Student: A tyrosine sits on one of this target's strands, next to a loop leucine, with charged helices completing the site. The protein is a bacterial HTH arsR-type domain-containing protein, and the binder is an antibody Fv.

The target sequence is: MKAKLPTEVLDQIAERFRVLAEPTRLKILNVLLGGEHTVSELVEETGLNQANVSKHLGLLRSMNFVDRRKEGLYAYYSVSDPSVGTLCDIMCGRLEAHAEEQIALLGSSD

The starting heavy and light chains are: VH: EVQLQESGPSLVKPSQTLSLTCSVTGVPVEKDEWNWIRKFPGNKFEYMGYITRFGKTSYNPSLKSRISFTRDTSKNQFYLKLNSVTTEDTATYYCAIRAGEIWGAGTTVTVSS VL: DVVMTQSPVSLPVSLGDQASISCRSSQSLVDSFGDNYLHWFLQKPGQSPKLLIYKASNRASGVPDRFSGSGSGTDFTFKISRVEAEDLGVYFCFQDFELPYTFGGGTKLEIK

Co-folded model of the target and the binder:
Amino acid sequence: MKAKLPTEVLDQIAERFRVLAEPTRLKILNVLLGGEHTVSELVEETGLNQANVSKHLGLLRSMNFVDRRKEGLYAYYSVSDPSVGTLCDIMCGRLEAHAEEQIALLGSSD
Amino acid sequence: EVQLQESGPSLVKPSQTLSLTCSVTGVPVEKDEWNWIRKFPGNKFEYMGYITRFGKTSYNPSLKSRISFTRDTSKNQFYLKLNSVTTEDTATYYCAIRAGEIWGAGTTVTVSS
Amino acid sequence: DVVMTQSPVSLPVSLGDQASISCRSSQSLVDSFGDNYLHWFLQKPGQSPKLLIYKASNRASGVPDRFSGSGSGTDFTFKISRVEAEDLGVYFCFQDFELPYTFGGGTKLEIK
Repeated sequence: MKAKLPTEVLDQIAERFRVLAEPTRLKILNVLLGGEHTVSELVEETGLNQANVSKHLGLLRSMNFVDRRKEGLYAYYSVSDPSVGTLCDIMCGRLEAHAEEQIALLGSSD
Repeated sequence: EVQLQESGPSLVKPSQTLSLTCSVTGVPVEKDEWNWIRKFPGNKFEYMGYITRFGKTSYNPSLKSRISFTRDTSKNQFYLKLNSVTTEDTATYYCAIRAGEIWGAGTTVTVSS
Repeated sequence: DVVMTQSPVSLPVSLGDQASISCRSSQSLVDSFGDNYLHWFLQKPGQSPKLLIYKASNRASGVPDRFSGSGSGTDFTFKISRVEAEDLGVYFCFQDFELPYTFGGGTKLEIK
């Protein structure tokens, strides 16, 4: 970053990263990147229990990573922050590039 | 408007498999979440489980080894199979959408020799 | 399992009376967004259950405003401001917060 950020902004950025730095929450976000889901659908797709899913959705909502709409008894959750998909693409791309580098190294040693 | 109707046998012998059908109109079965619920004599309800829009199922642990749900999108139906029934499975069986927003009419099943 | 304790078991009333039914859960039913996953159904004789109140306090479509629900967490109340003949039947609370979903034991609303 070319400009220095205030400490308060750095604290907020760090908290957003802390919320994302949980495999369970990443699993929920990965499912939601494929479309909106109810809590019961997230339970079945993630293998987590319903109270656990609801807790993690609350944490994700507190950082504005997910949103919900109500329809009768059910709430549908979706990714509301476009940066979630962008961050996933960046990180997956780096993991893939690293794996390709290892494969290329092994092939050249043949 | 969503409508549900249960069908199947009214009498099943002990140790047999109970098979029930829920016929759905008003919404494609693959576009929503569907439930089976039963009511025992004495006004006691038991939630049996659900099948999601994605075909994933979850069952009441008390029934887990005996129960399965399936669906047929071409007929717009979903199904209950309950294996190895006993007289304790005598109940009125209901299908429902989204944990009971709308219920079917119910079908009474007696398990008796 | 979440145990749902409903009281009274039987509630005799005169037409036009207020009726009040209590439902208690063994665990909190409120999610992190403040929604209570507690619903109220009525089953009239010979009929299937019908949803009256969802998420503790919301009336389902077509339900008269004499029906209301309140409460949060573990303690919930269902009220009828003026009982009519068509309100007679058995009322059930139901939680869909945690599997397996569970029902209260029912409250029979009947004429004195």

Tutor: Every structure and binding change we discuss is a model's prediction, with nothing measured. Numbering runs sequentially along each chain, without an antibody scheme. Residues marked heavy or light are the binder's, and the rest, like that tyrosine, Y74, are the target's. Each mutant is built on the best design so far, the template, and compared with it.

Student: Heavy T57, in CDR-H2, only grazes E44. Does heavy T57A raise binding?

Tutor: It doesn't; predicted binding is flat. Alanine grazes E44 too, so the threonine hydroxyl seems to add little. The template stays.

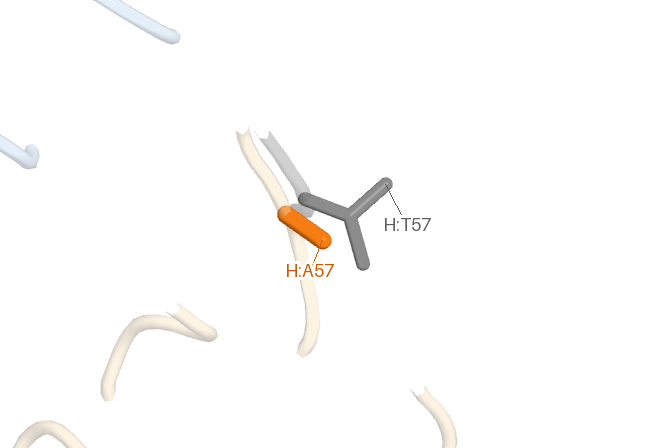
Heavy T57A, with no target residue near enough to draw; close-ups show old side chains in gray, new ones in orange and target residues in blue. Dashes in these pictures mark polar contacts in a single prediction; the description keeps to bonds found in a majority of the models.

Student: Heavy E33, in CDR-H1, hydrogen-bonds to S40 and Y74 and lies against the tyrosine. Does heavy E33I leave binding better or worse?

Tutor: Worse, by prediction, so we drop it. The model cannot place this mutant reliably, but isoleucine has no way to accept hydrogen bonds from those two hydroxyls, which may explain the loss.

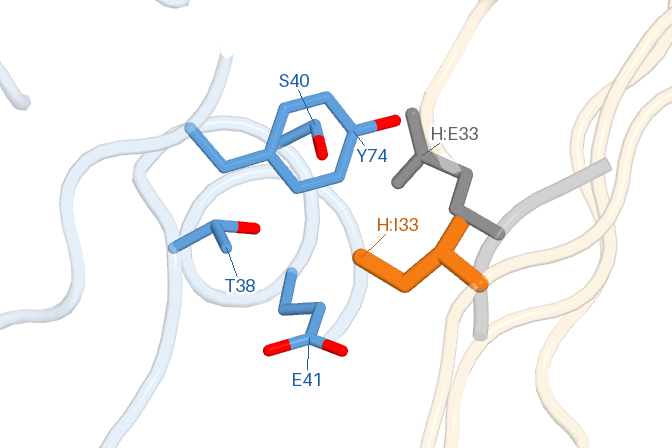
Heavy E33I with target T38, S40, E41 and Y74.

Student: Heavy A99, in CDR-H3, rests against Y74. Is heavy A99L a tighter or looser binder?

Tutor: Neither; predicted affinity matches the template, which stays. Leucine rests on the same ring, apparently fitting without adding much.

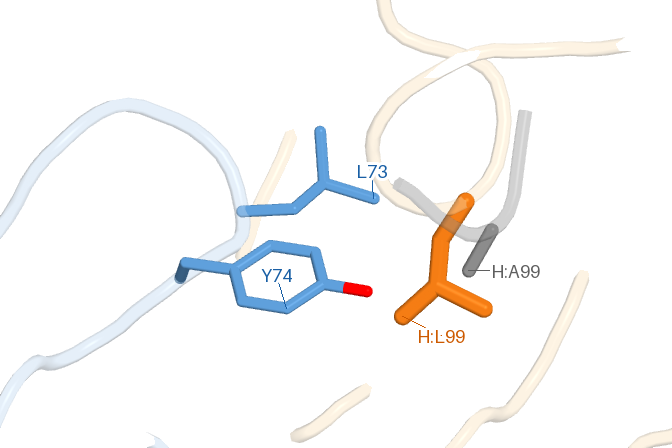
Heavy A99L beside target L73 and Y74.

Student: Now combine heavy A99L with heavy S58Y and light K55R. Heavy S58 hydrogen-bonds to E44, while light K55, in CDR-L2, touches L73 and bonds to its backbone. How well does this bind?

Tutor: Probably better than before, and it becomes the template. Heavy Y58 only brushes E44, and heavy L99 stays on Y74. Light R55 bonds to the G72 backbone and lies against K70, despite their like charges. Elsewhere, light D31 gains a salt bridge to R68, heavy Y50 bonds to the S40 backbone, and light Y101 settles against Q50. Those gains may matter, but no single mutation can take the credit.

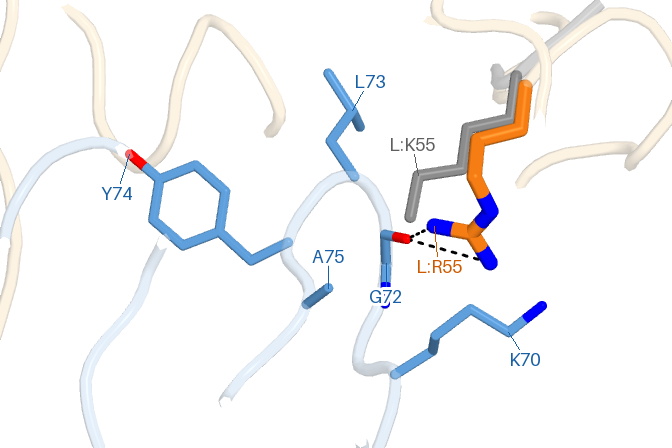
Light K55R with target K70, G72, L73, Y74 and A75.

Student: Heavy R98, in CDR-H3, also leans on Y74. How does heavy R98K alter the interaction?

Tutor: The model leaves its strength about unaltered, so we keep arginine. Lysine retains the Y74 contact and adds a salt bridge to E71, while light Y101 loses its packing on Q50. A new ion pair need not bring a net gain.

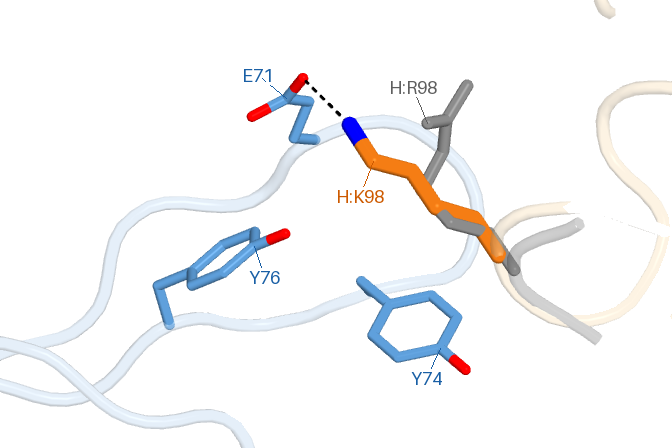
Heavy R98K among target E71, Y74 and Y76.

Student: Heavy E101, in the same loop, touches L73 and hydrogen-bonds to its backbone. Is heavy E101M favourable or unfavourable?

Tutor: Neither; it looks neutral in the prediction and isn't kept. Methionine hardly reaches L73. Heavy D32 and the heavy L99 backbone gain bonds to Y74, while heavy E33 loses its own and heavy Y50 loses one to S40. The exchanges may roughly cancel.

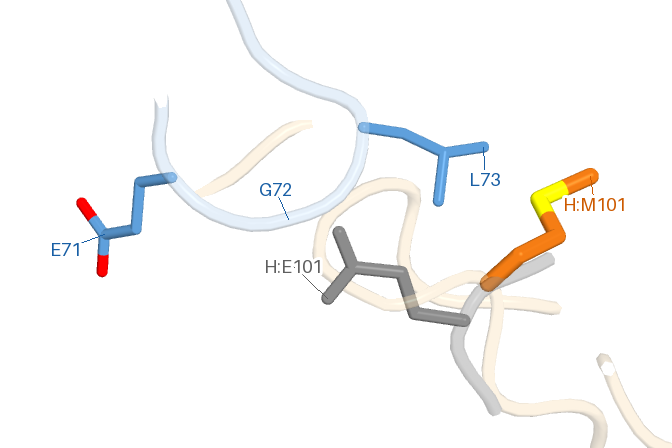
Heavy E101M near target E71, G72 and L73.

Student: Heavy Y50 lies against S40 and E44 and bonds to both, heavy T52 touches E41, and light Y101 bonds to Q50. Do heavy Y50F, heavy T52K and light Y101R together raise binding?

Tutor: They don't; predicted binding falls sharply, with no trustworthy pose, and the template stands. Phenylalanine lacks the hydrogen-bonding hydroxyl, and the two long cations may fit poorly, but we cannot separate these effects.

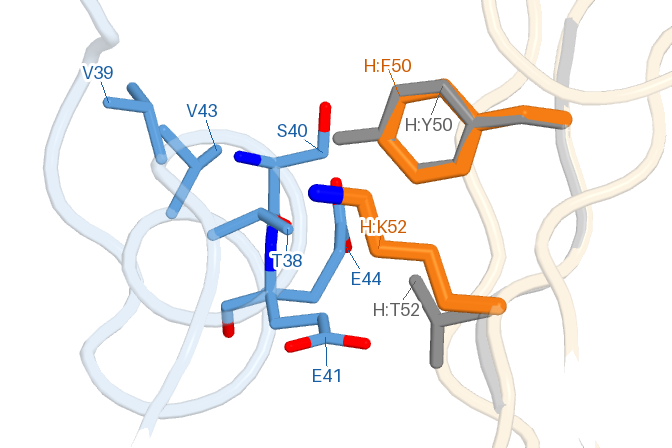
Heavy Y50F and T52K, laid onto the template's pose, with target T38, V39, S40, E41, V43 and E44.

Student: Take heavy Y50I, F54Y and K56A, all in CDR-H2. Besides the contacts of heavy Y50, heavy F54 covers H37 and E41, and heavy K56 touches E44 and pairs with E45. Better or worse?

Tutor: Far worse in the model, and discarded. The pose is uncertain, though losing both a hydroxyl and a positive charge facing an acidic helix is a plausible cause. Both mutants that replace heavy Y50 fare badly, yet neither isolates it.

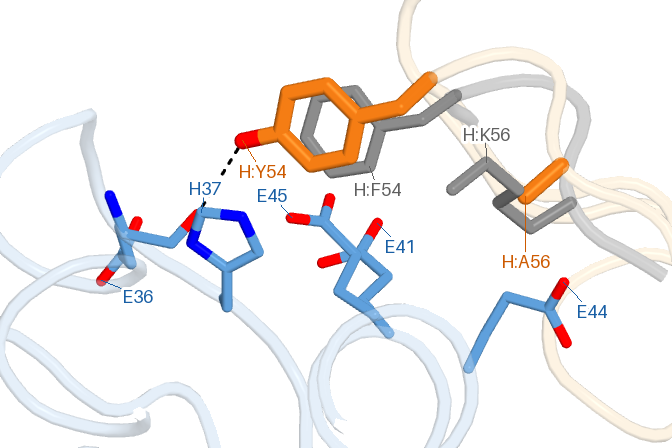
Heavy F54Y and K56A with target E36, H37, E41, E44 and E45.

Student: What about heavy T52I, heavy F54K and light R55K? The heavy residues both touch E41, the phenylalanine also meets H37, and the arginine contacts K70 and G72. Tighter or looser?

Tutor: Looser, as predicted, so the template holds. There is no dependable structure to read. Losing the ring over H37 could hurt, as could either other change; adding a lysine near glutamates evidently guarantees nothing.

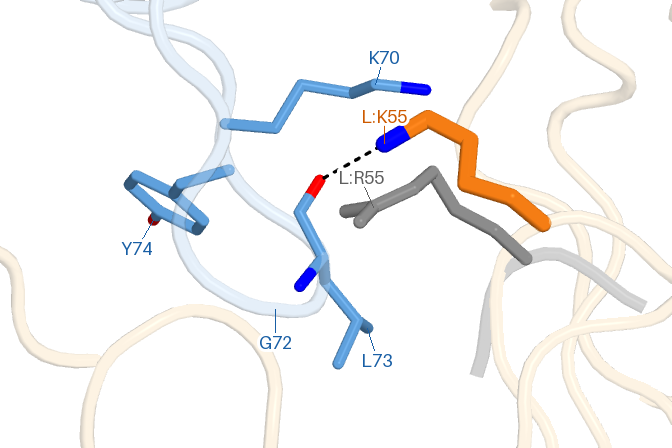
Light R55K beside target K70, G72, L73 and Y74.

Student: Next are heavy E33D, light D31E and light S32K. Heavy E33 bonds to Y74, light D31 pairs with R68, and light S32 skims S54 and G58. How well does this bind?

Tutor: Probably much less well, and we leave it. The model finds no convincing arrangement. Both acids keep their charge but change their reach, and lysine brings a positive charge toward a basic patch. Any of these might be responsible.

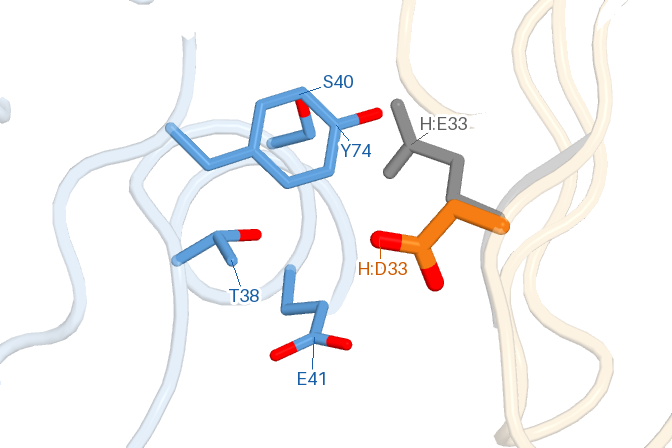
Heavy E33D, laid onto the template's pose, with target T38, S40, E41 and Y74.

Student: Light F33, in CDR-L1, nestles against L57, G58, R61, R68 and Y77. How does light F33E alter the interaction?

Tutor: The predicted interaction is enhanced, giving a new template. Glutamate gives up L57, G58 and Y77 but still lies along both arginines and forms a salt bridge with R61. This patch seems to prefer a complementary charge to a broad aromatic contact.

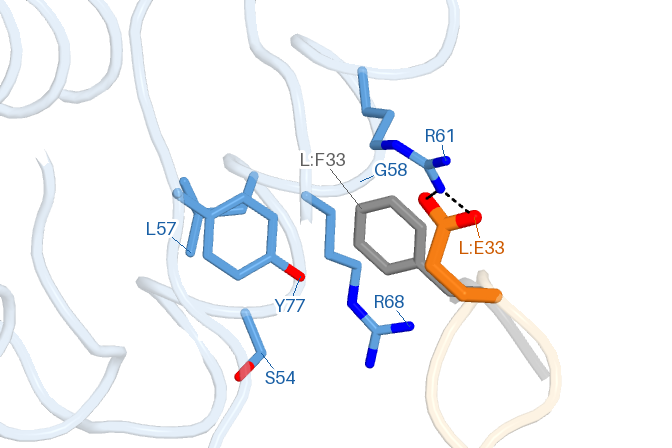
Light F33E with target S54, L57, G58, R61, R68 and Y77.

Student: Consider heavy R98I, light H39I and light L99Q. The old residues respectively lean on Y74, lean on L73, and graze V43 and Q50. Favourable or unfavourable?

Tutor: Unfavourable in the prediction, so none is kept. Heavy I98 still meets Y74 and light Q99 remains peripheral, but light I39 scarcely reaches L73. Looser packing around that leucine is one possible cause among the three changes.

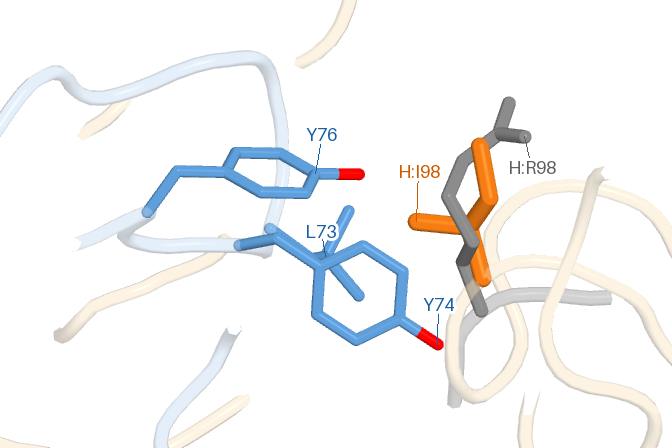
Heavy R98I near target L73, Y74 and Y76.

Student: Light S32 now just brushes G58. Does light S32A raise binding?

Tutor: It doesn't; computed binding is level, and the template is unchanged. Alanine makes the same faint contact, suggesting the hydroxyl is dispensable here.

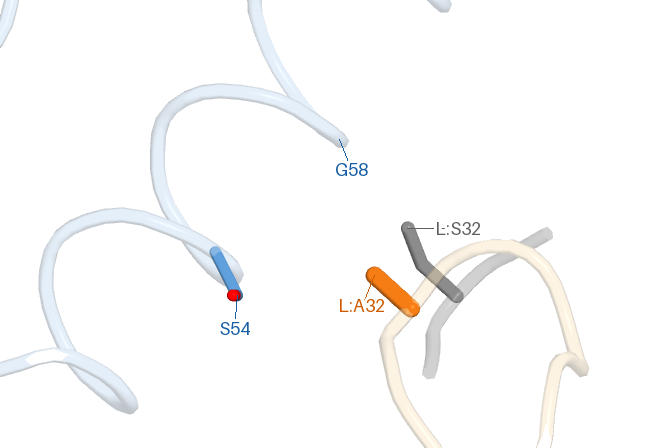
Light S32A beside target S54 and G58.

Student: Heavy K56 lies against E44 and forms a salt bridge with E45. Is binding better or worse with heavy K56G?

Tutor: Worse, the model says, so lysine stays. Glycine loses the bridge and hardly touches E44, while heavy E33 ends up near the like-charged E41. The acidic helix probably benefits from that positive partner, consistent with the earlier mutant carrying heavy K56A.

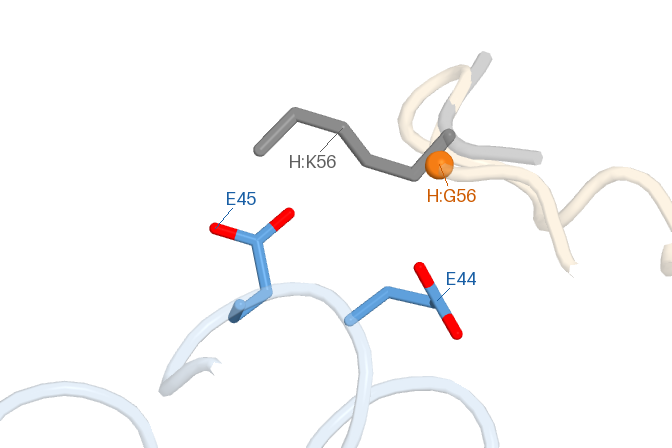
Heavy K56G with target E44 and E45.

Student: Try heavy F54I, light D35Q and light R55I. Heavy F54 covers H37 and E41, light D35 pairs with R68 and K70, and light R55 now only skims G72, L73 and Y74. Tighter or looser?

Tutor: Much looser by prediction, with no credible pose, so we set it aside. Neutral glutamine cannot replace two salt bridges, which makes it a suspect, but the loss of the ring or the arginine could contribute too.

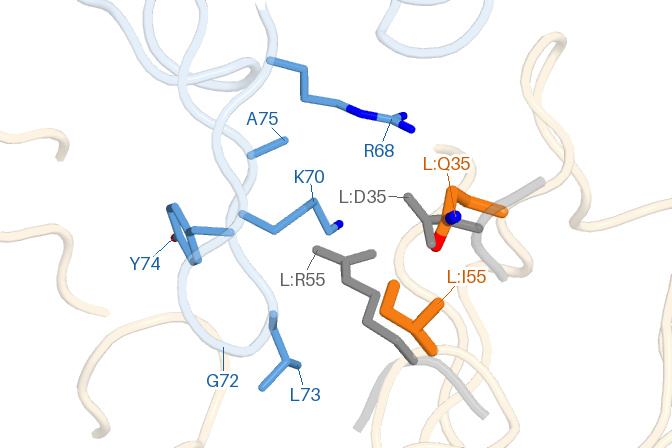
Light R55I and D35Q with target R68, K70, G72, L73, Y74 and A75.

Student: Light D96, in CDR-L3, bonds to Q50 through its backbone. After light D96S, how well does the antibody bind?

Tutor: Probably better, and this becomes the template. Serine itself only grazes Q50 and L73, but heavy L99 now packs against L73 and light D35 against K70. Removing a charge near the hydrophobic leucine may let the neighbours settle closer.

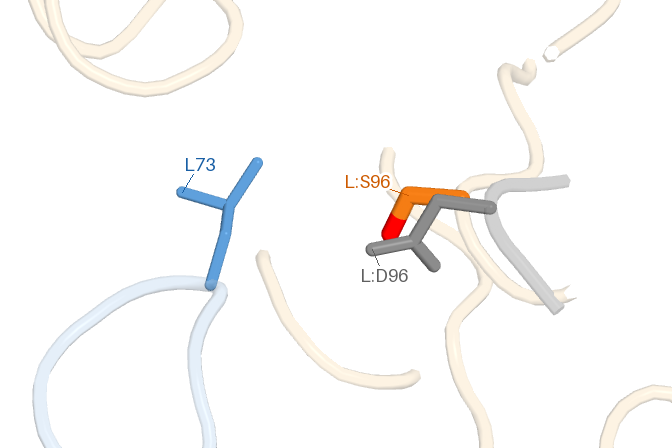
Light D96S next to target L73.

Student: Heavy T57 still only grazes E44. On this template, how does heavy T57A alter the interaction?

Tutor: It leaves the predicted strength essentially unaltered, and the template stays. Alanine again grazes E44, and heavy R53 loses some packing against E41 at no evident cost.

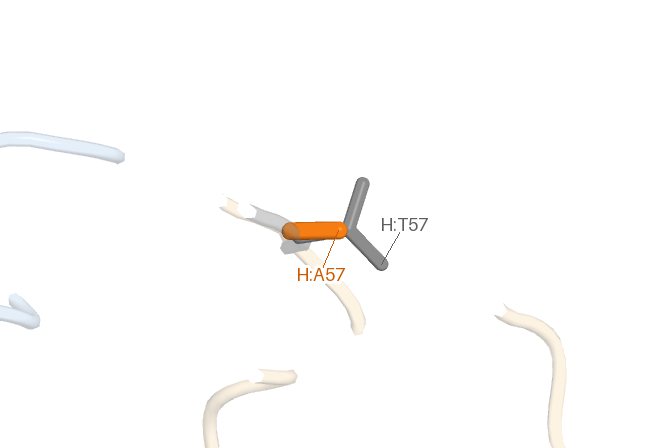
Heavy T57A, with no target residue close enough to show.

Student: Combine heavy T57A with light S32A and light E98P. The old residues lightly touch E44, G58, and Q50 and A51, respectively. Favourable or unfavourable?

Tutor: Favourable in the model, so all three are carried forward. Heavy A57 and light P98 barely meet the target, but the light A32 backbone bonds to S54. Light F97 trades its backbone bond to Q50 for packing against Q50, A51 and S54. Proline may shape CDR-L3 to seat that ring. Each alanine was neutral alone, which points toward the proline, though only the combination is tested.

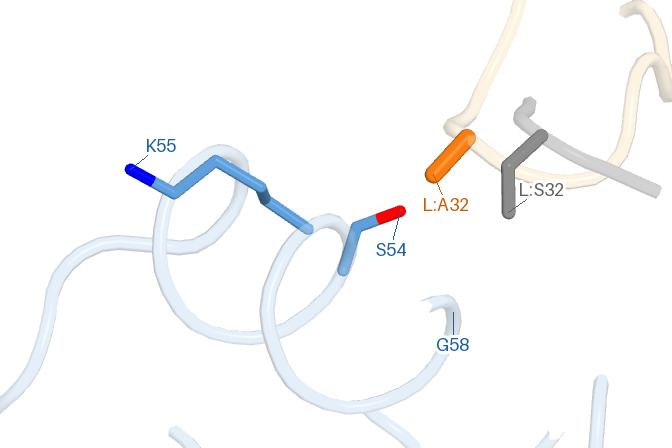
Light S32A with target S54, K55 and G58.

Student: Which design comes out best overall?

Tutor: That last one, predicted to bind far better than the start, with a confidently modelled interface. It carries heavy T57A, S58Y and A99L, and light S32A, F33E, K55R, D96S and E98P.

Its sequences are: VH: EVQLQESGPSLVKPSQTLSLTCSVTGVPVEKDEWNWIRKFPGNKFEYMGYITRFGKAYYNPSLKSRISFTRDTSKNQFYLKLNSVTTEDTATYYCAIRLGEIWGAGTTVTVSS VL: DVVMTQSPVSLPVSLGDQASISCRSSQSLVDAEGDNYLHWFLQKPGQSPKLLIYRASNRASGVPDRFSGSGSGTDFTFKISRVEAEDLGVYFCFQSFPLPYTFGGGTKLEIK

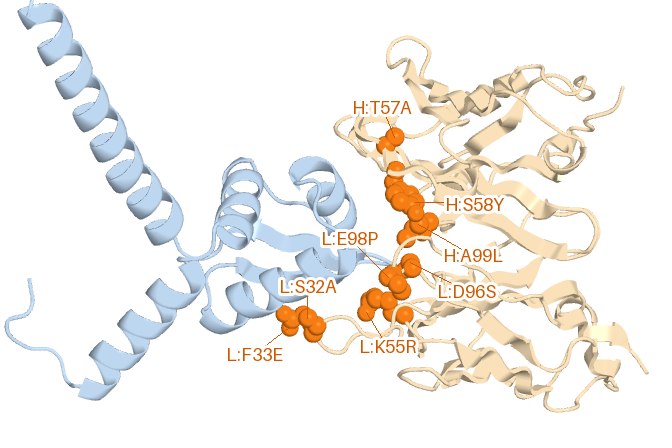
The final complex, with the target pale blue, the binder pale orange and side chains that differ from the start as orange spheres.

Student: So what does this target want from a binder?

Tutor: The predictions favor matching charge on either side of a packed centre. The basic patch of R61, R68 and K70 suits acids at light 31, 33 and 35, with light E33 the clearest case. The acidic helix bearing E41, E44 and E45 suits heavy R53 and K56, alongside the hydroxyl of heavy Y50 and the ring of heavy F54, though those two aromatics are only changed in combinations.

In the centre, Y74 takes hydrogen bonding from a glutamate at heavy 33 and packing from heavy 98 and 99, while L73 is enclosed by heavy L99, light H39 and light Y54. In CDR-L3, the predictions favor a small neutral residue at light 96 and, more tentatively, proline at light 98 beside light F97. Heavy 57 and light 32 tolerate alanine.

They argue against a hydrophobic replacement for heavy E33 or stripping away the side chain of heavy K56, and they suggest caution about changing several established contacts at once, even conservatively.